Side-chain substitutions in a minibinder against a bacterial DUF433 domain-containing protein

A binder that covers a mixed surface must bury nonpolar groups without stranding the polar groups beside them. This site on a bacterial DUF433 domain-containing protein posed that problem: its helices presented leucines and tyrosines alongside glutamate, histidine and glutamine. All structures were computer models, and effects on binding were predicted from them rather than measured.

Target sequence: MQLEDYFNVLAPNDIRLKGSRIGIETILYDYIYRDRTPEEIAKIYTSLTLEQVYATILYYLHNQESISQYIADWLEWGHQQRQAQARNPHPAAARLQKLREQQKAEKKGYEPQVSHG

Starting binder, 66 residues: MSKRETYVLFLRIAAGATEAMRKAGKVSDKRAAQALAVVEKFLRSKDKTEETYEKALKRALKLLKN

The predicted pose of the binder on its target:
């Protein structure tokens, strides 16, 4: 079994765990920036096994340069979306704002919300 | 964190992954013990360079492959 077998690469900026809509960025953000252990992450995201969480972290460590860029790009995209909404509240932006608020409200219940599947 | 501390952290993650995969039935007990032995050998080594780290990680991953 290769480490890559744990993941579905939908696009260069969209890597998810097989059998789940959860993207690696969700796990890696908690590991890198929230200082959560693999065991804590698995308890938070109950649809994930500890095996999947460890595999994701190991994948990041083995491919650190590219996956660090993946995370950085994901964080920058999110920042740009928030800035666009705040500066120019068009009617279409109001619809997007509603979707983002729904995503924030649902984050505590664990769900694959970072990117559209 | 120094490069040596980073290599130690990374191989400890590989050990955790090995145990999690063994418990899930994805890696036999024998293969898991071999992979853990590779990690332990690196952790005891005084020679923790990028080269020795990469060799240890590659060997551990190869043992998990089957």
């Amino acid at each position: 079994m290769q480490l890559e077998d744990y993941f579905n690469v939908l696009a260069p900026n969209d890597i998810r765990l097989k059998g789940s809509r959860i993207g690696i960025e969700t796990i890696l953000y908690d590991y890198i920036y929230r200082d959560r252990t693999p065991e804590e992450i698995a308890k938070i995201y109950t649809s994930l096994t500890l095996e999947q969480v460890y595999a994701t972290i190991l994948y990041y460590l083995h491919n650190q340069e590219s996956i660090s860029q993946y995370i950085a790009d994901w964080l920058e995209w999110g920042h740009q979306q928030r800035q666009a909404q705040a500066r120019n509240p068009h009617p279409a932006a109001a619809r997007l704002q509603k979707l983002r608020e729904q995503q924030k409200a649902e984050k505590k219940g664990y769900e694959p919300q970072v990117s559209h599947g | 964190m120094s490069k040596r501390e980073t290599y130690v952290l990374f191989l400890r993650i590989a050990a955790g992954a090995t145990e999690a995969m063994r418990k899930a039935g994805k890696v036999s007990d024998k293969r898991a013990a071999q992979a853990l032995a590779v990690v332990e050998k690196f952790l005891r080594s005084k020679d923790k360079t990028e080269e020795t780290y990469e060799k240890a990680l590659k060997r551990a991953l190869k043992l998990l492959k089957n």

The binder initially met the target through helices 1 and 3 and a loop lysine. Each variant carried substitutions in the binder and was compared with the running best, at first the starting design.

With Ala20Leu and Lys26His, binding was predicted to be poorer. Ala20 in helix 1 had touched target Leu50, while Lys26 in the loop had formed a salt bridge with target Glu51. No reliable pose emerged, but leucine may have crowded the interface, and a mostly neutral histidine would replace that bridge poorly.

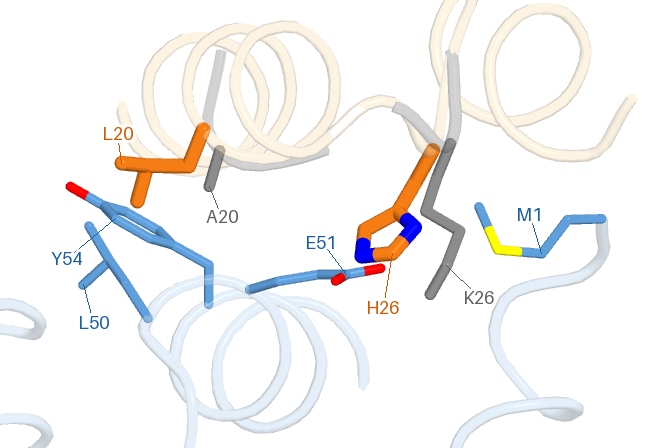
Ala20Leu and Lys26His on the earlier pose near target Leu50 and Glu51, with old side chains gray, new ones orange and target residues blue. The close-ups each come from a single predicted structure, whose polar contacts are dashed; the text goes by what most predictions agree on, which may be fewer bonds.

Phe10Tyr with Met21Arg was expected to compromise binding. These helix 1 residues had rested against target Leu61 and Gln64, and target Tyr6 and Glu51, respectively. Both substitutions added polarity to packed positions, but the uncertain complex left the cause unresolved.

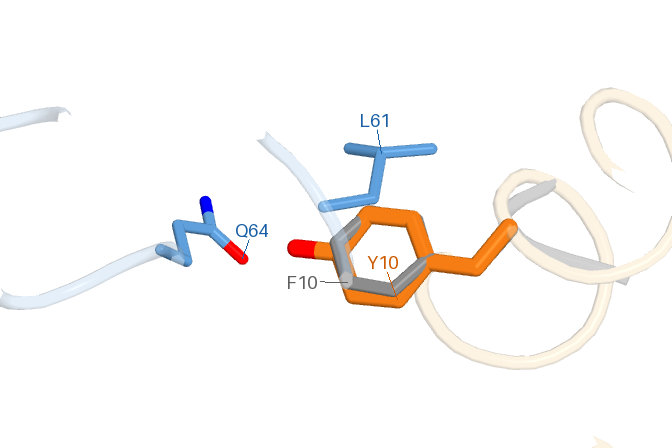
Phe10Tyr on the earlier pose beside target Leu61 and Gln64.

The predicted consequence of Leu9Phe, Phe10Tyr and Gly16Ala was a loss in binding. Leu9 and Gly16 had only grazed target Tyr31 and Tyr54, respectively. All three substitutions added bulk to helix 1, perhaps too much, and the binder could not be placed confidently.

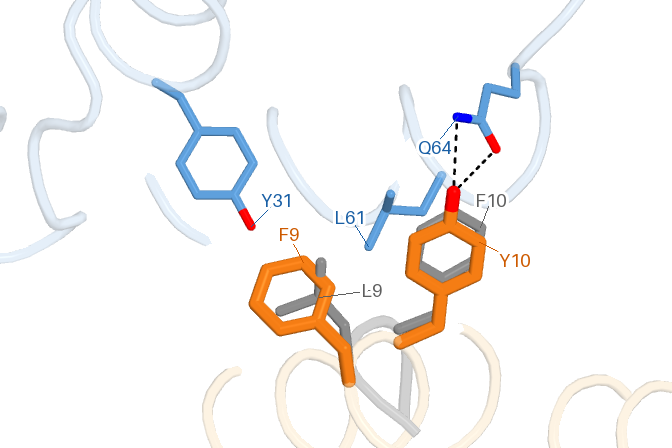
Phe10Tyr and Leu9Phe with target Tyr31, Leu61 and Gln64.

With Ala20Leu, Lys26Ile and Leu64Asn, the binder was predicted to bind less avidly. Isoleucine could not preserve the salt bridge to target Glu51, and asparagine made a light helix 3 contact with target Met1 polar. No dependable pose showed which change mattered.

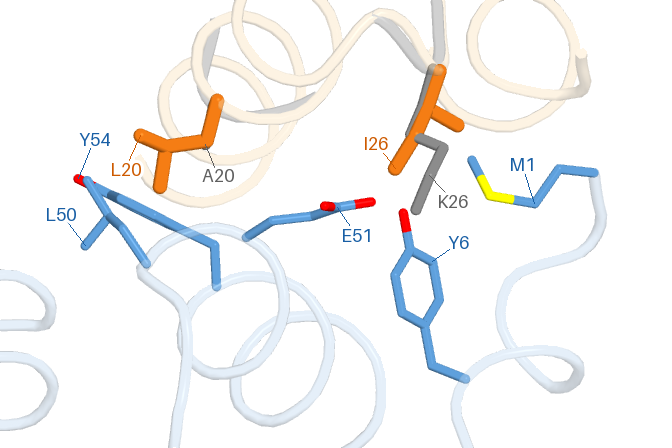
Ala20Leu and Lys26Ile on the earlier pose near target Leu50 and Glu51.

Gly16Met with Met21Tyr gave poorer predicted binding. A long side chain replaced glycine beside target Tyr54, and a rigid ring replaced flexible methionine beside target Tyr6 and Glu51. Crowding was plausible, although the geometry remained uncertain.

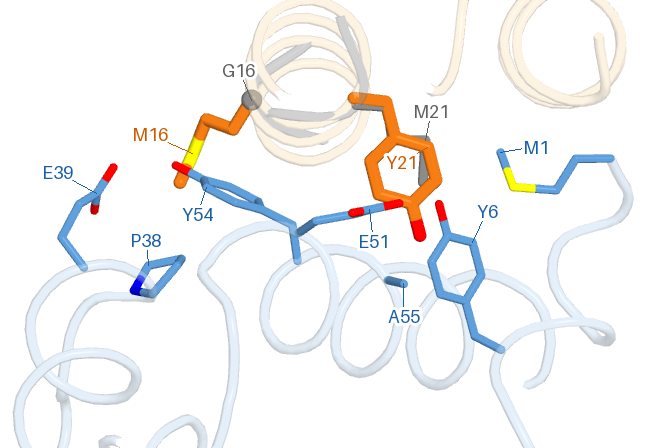
Met21Tyr and Gly16Met on the earlier pose near target Tyr6, Glu51 and Tyr54.

Ala24Arg alone was expected to impair binding. Ala24 in helix 1 had lain against target Glu51. Arginine might have paired with that carboxylate, yet no convincing complex emerged, suggesting that its size outweighed any attraction.

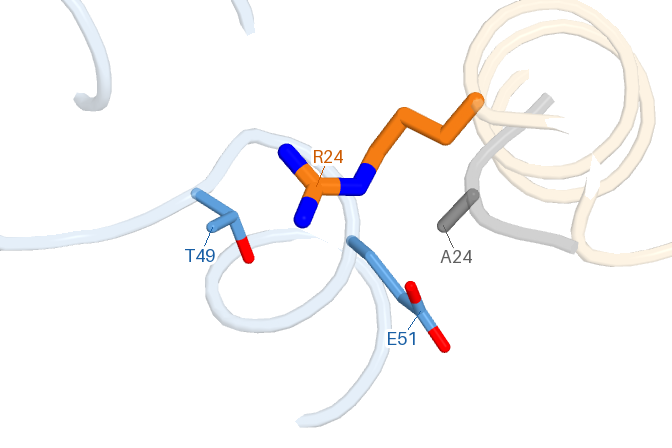
Ala24Arg beside target Thr49 and Glu51.

Phe10Val, Tyr53Phe and Lys65Ala made little difference to predicted binding and were not retained. Val10 still touched target Leu61 but not Gln64, and binder position 53 lost its faint contact with target Leu61. Ala65 kept the backbone hydrogen bond to target Met1, which required no lysine side chain.

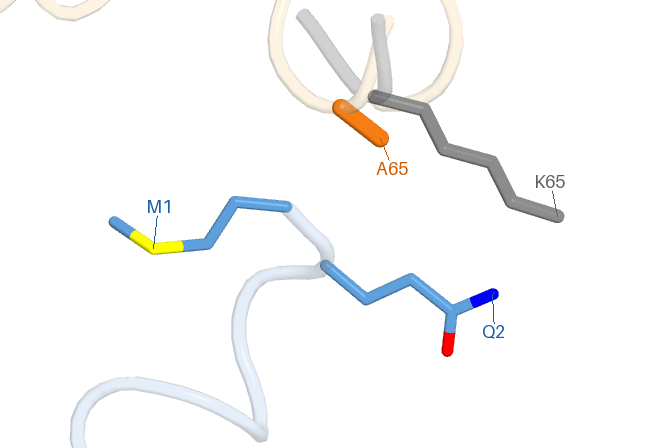
Lys65Ala beside target Met1 and Gln2.

With Ala17Ile, Ala20Tyr and Asn66Glu, the modelled binder bound less avidly. The two helix 1 alanines had sat against target Tyr54 and Leu50, while the binder's terminal Asn66 had brushed target Met1. Enlarging both alanines may have held the helix away, but the pose was unreliable.

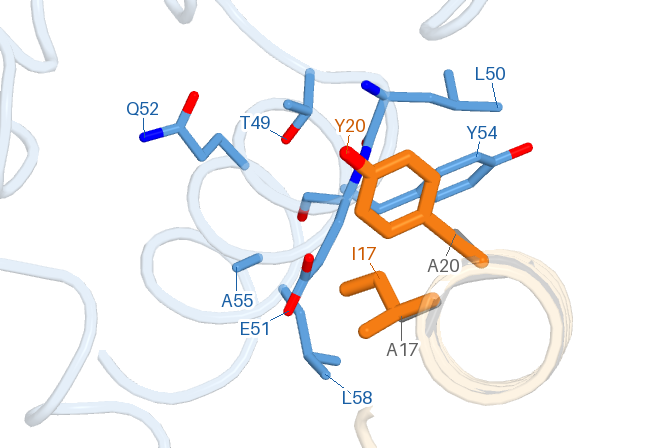
Ala20Tyr and Ala17Ile on the earlier pose near target Leu50 and Tyr54.

With Phe10Met alone, binding was predicted to be poorer. The ring had packed against target Leu61 and Gln64, whereas methionine yielded no trustworthy pose. Hydrophobicity alone apparently did not satisfy this position.

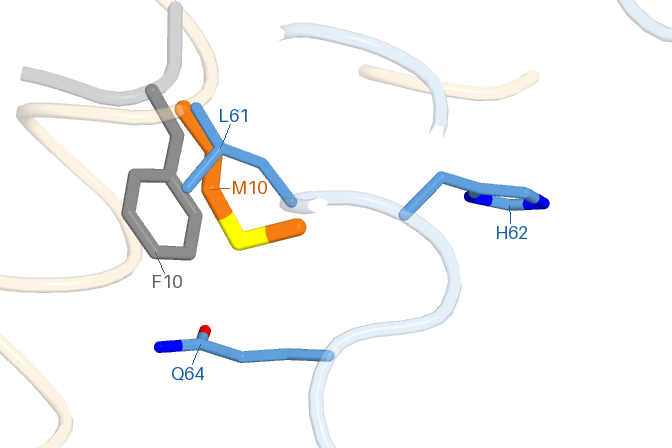
Phe10Met near target Leu61, His62 and Gln64.

Gly16Ala with Leu61Arg was expected to weaken binding. The binder's Leu61, in helix 3, had contacted target Leu58 and His62. Burying a charge there was probably costly, but no clear pose emerged, and the added methyl at position 16 may have contributed.

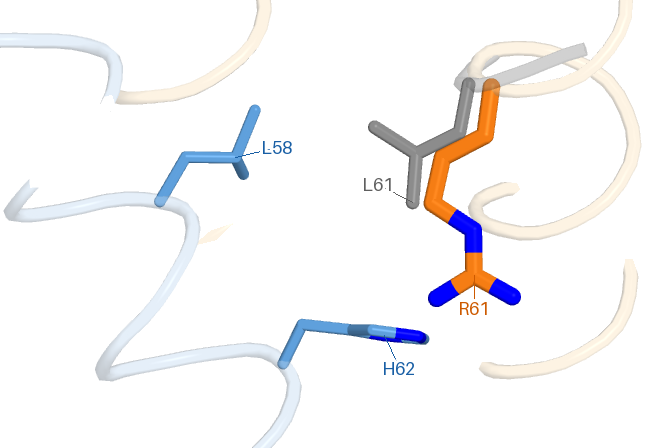
Binder Leu61Arg on the earlier pose beside target Leu58 and His62.

Ala17Leu with Lys62Glu brought a large predicted gain in binding and became the running best. Ala17 had touched only target Tyr54; leucine also reached target Glu51 and Ala55, apparently filling available space. Glu62 in helix 3 grazed target Met1, where lysine had made no steady contact. Leucine seemed the likelier contributor, although neither substitution was isolated.

The pose also shifted. Binder Leu9, Lys26 and Leu64 gained packing against target Leu61, Glu51 and Met1, respectively, while binder Met21 left target Tyr6 and binder Leu61 left target Leu58.

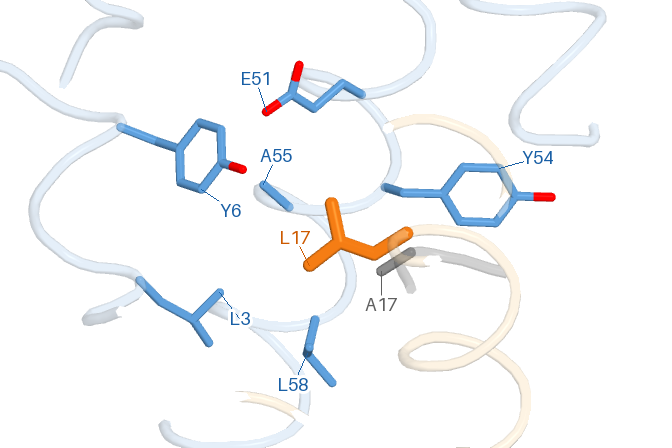
Ala17Leu among target Glu51, Tyr54 and Ala55.

With Leu17Lys, Ala20His and Glu54Thr, the binder was predicted to bind far less avidly. Lysine put a charge where leucine had packed, and histidine added bulk against target Leu50 and Glu51. Either seemed more disruptive than replacing binder Glu54, which had only skimmed target His62, but no reliable pose confirmed this.

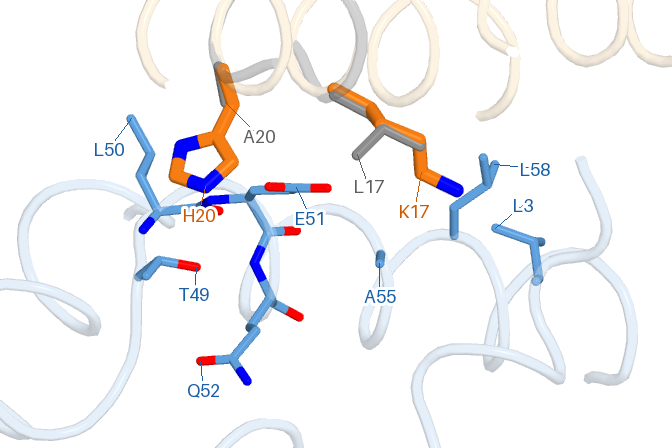
Leu17Lys and Ala20His on the earlier pose near target Leu50, Glu51 and Ala55.

With Ala20Leu alone, predicted binding was far poorer. Leucine kept alanine's contacts with target Leu50 and Glu51 and added target Tyr54, so lost contacts were not the explanation. Every variant that enlarged position 20 had fared worse, suggesting that the helix needed a close approach here.

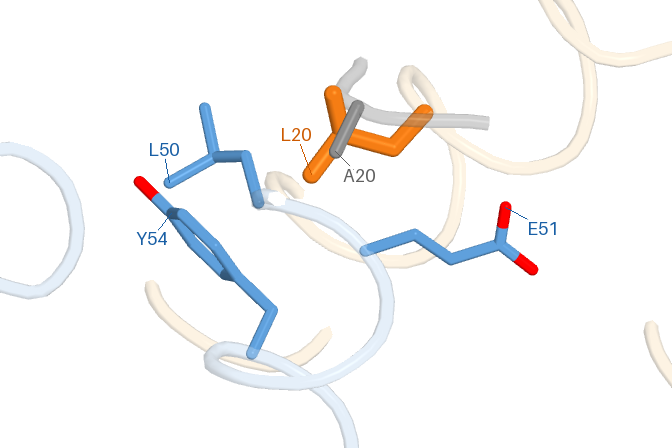
Ala20Leu against target Leu50, Glu51 and Tyr54.

Ile13Met was expected to compromise binding. Both side chains reached from helix 1 to target Tyr54, Ile57, Leu58 and Leu61. The unchanged partners left the loss unexplained, although branched isoleucine may have fitted this hydrophobic patch with less sacrifice of flexibility.

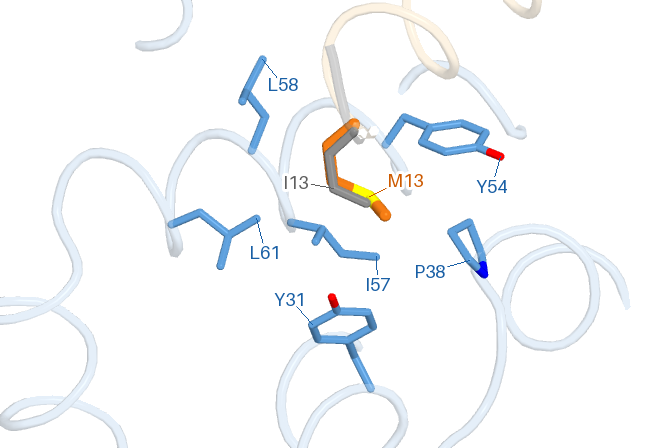
Ile13Met among target Tyr54, Ile57, Leu58 and Leu61.

Lys58Ser, Ala60Val and Lys65Gly produced a predicted gain in binding, and all were carried forward. In helix 3, positions 58 and 60 made no steady target contact before or after, and Gly65 touched target Met1 more lightly than lysine had. These contacts did not account for the improvement.

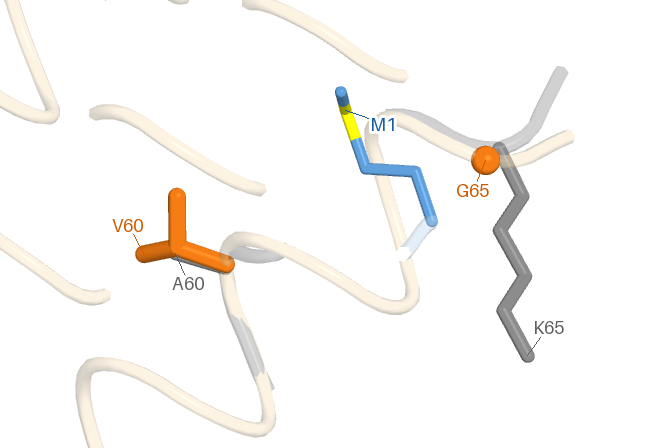
Lys65Gly and Ala60Val with target Met1.

With Phe10Ala, the binder was predicted to bind far more avidly and became the running best. Alanine retained contact with target Leu61, while binder Thr6 gained a hydrogen bond to target Gln64 and binder Tyr53 settled against target His62. Removing the ring probably let both helices seat better. Consistently, the earlier valine variant had been tolerated, whereas those bearing larger methionine or tyrosine had not.

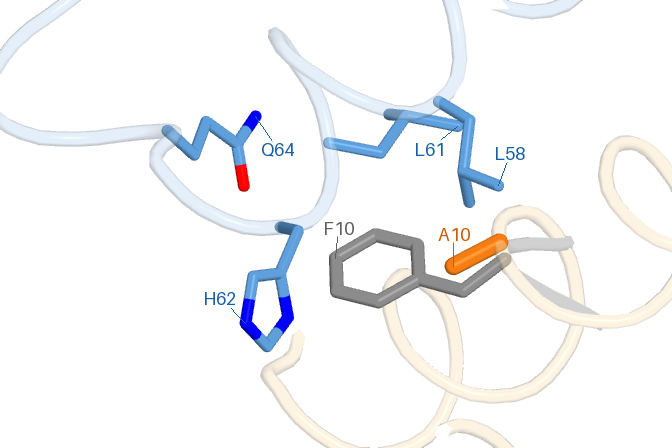
Phe10Ala near target Leu61, His62 and Gln64.

With Thr6Met and Leu64Val, predicted binding was comparable, and the running best stood. Met6 in helix 1 exchanged the hydrogen bond to target Gln64 for packing against target Leu61, possibly an even trade. Val64 preserved leucine's contact with target Met1.

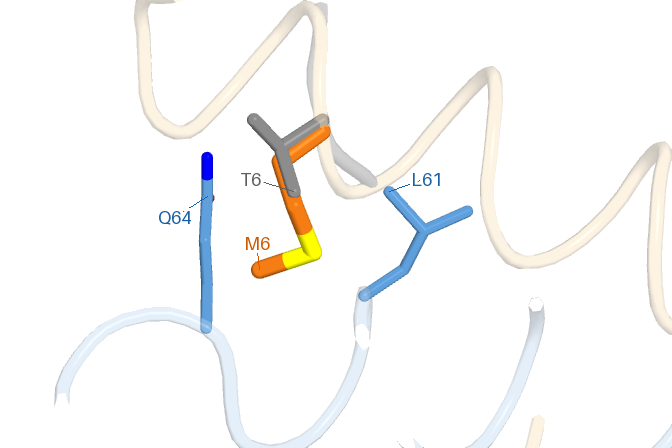
Thr6Met beside target Leu61 and Gln64.

Gly65Tyr left predicted binding essentially untouched and was not kept. Where glycine had grazed target Met1, tyrosine packed against target Met1, Gln2 and Tyr6 and hydrogen-bonded to the last. Binder Ala14, however, lost contact with target Leu58, perhaps offsetting those additions.

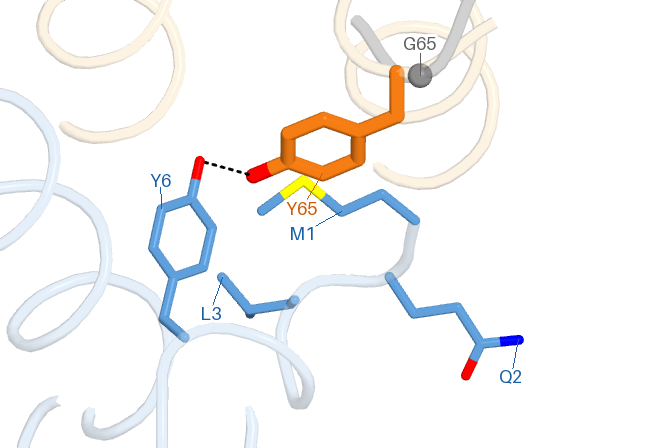
Gly65Tyr with target Met1, Gln2 and Tyr6.

The best design overall therefore carried Phe10Ala, Ala17Leu, Lys58Ser, Ala60Val, Lys62Glu and Lys65Gly. Its interface was modelled with confidence, and its predicted binding was far better than that of the starting design.

Final binder: MSKRETYVLALRIAAGLTEAMRKAGKVSDKRAAQALAVVEKFLRSKDKTEETYEKALSRVLELLGN

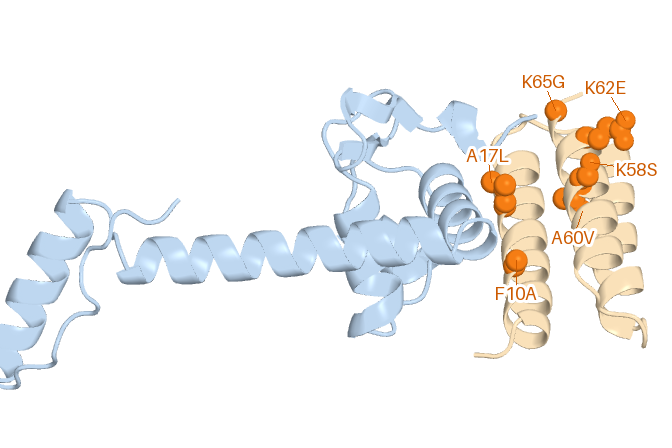
The final complex, with the target pale blue, the binder pale orange and side chains differing from the start as orange spheres.

The predictions favored a helix 1 face that combined large aliphatic side chains with small ones. Binder Ile13 covered target Tyr54, Ile57, Leu58 and Leu61, and binder Leu17 lay against target Glu51 and Tyr54, while alanine suited positions 10, 20 and 24. In helix 3, Tyr53 and Leu57 met target His62, and binder Leu61 and Leu64 covered target Met1. Polar contacts flanked this core, with Lys26 paired to target Glu51 and the apparently replaceable Thr6 to target Gln64.

The predictions disfavored bulk at binder positions 10 and 20, methionine at 13 and arginine at 24. Less certainly, because the substitutions came in combinations, they disfavored enlarging Gly16, replacing Lys26, or placing positive charge at 17, 21 or 61. Overall, they favored side chains sized to the available space over those that merely touched more of the target.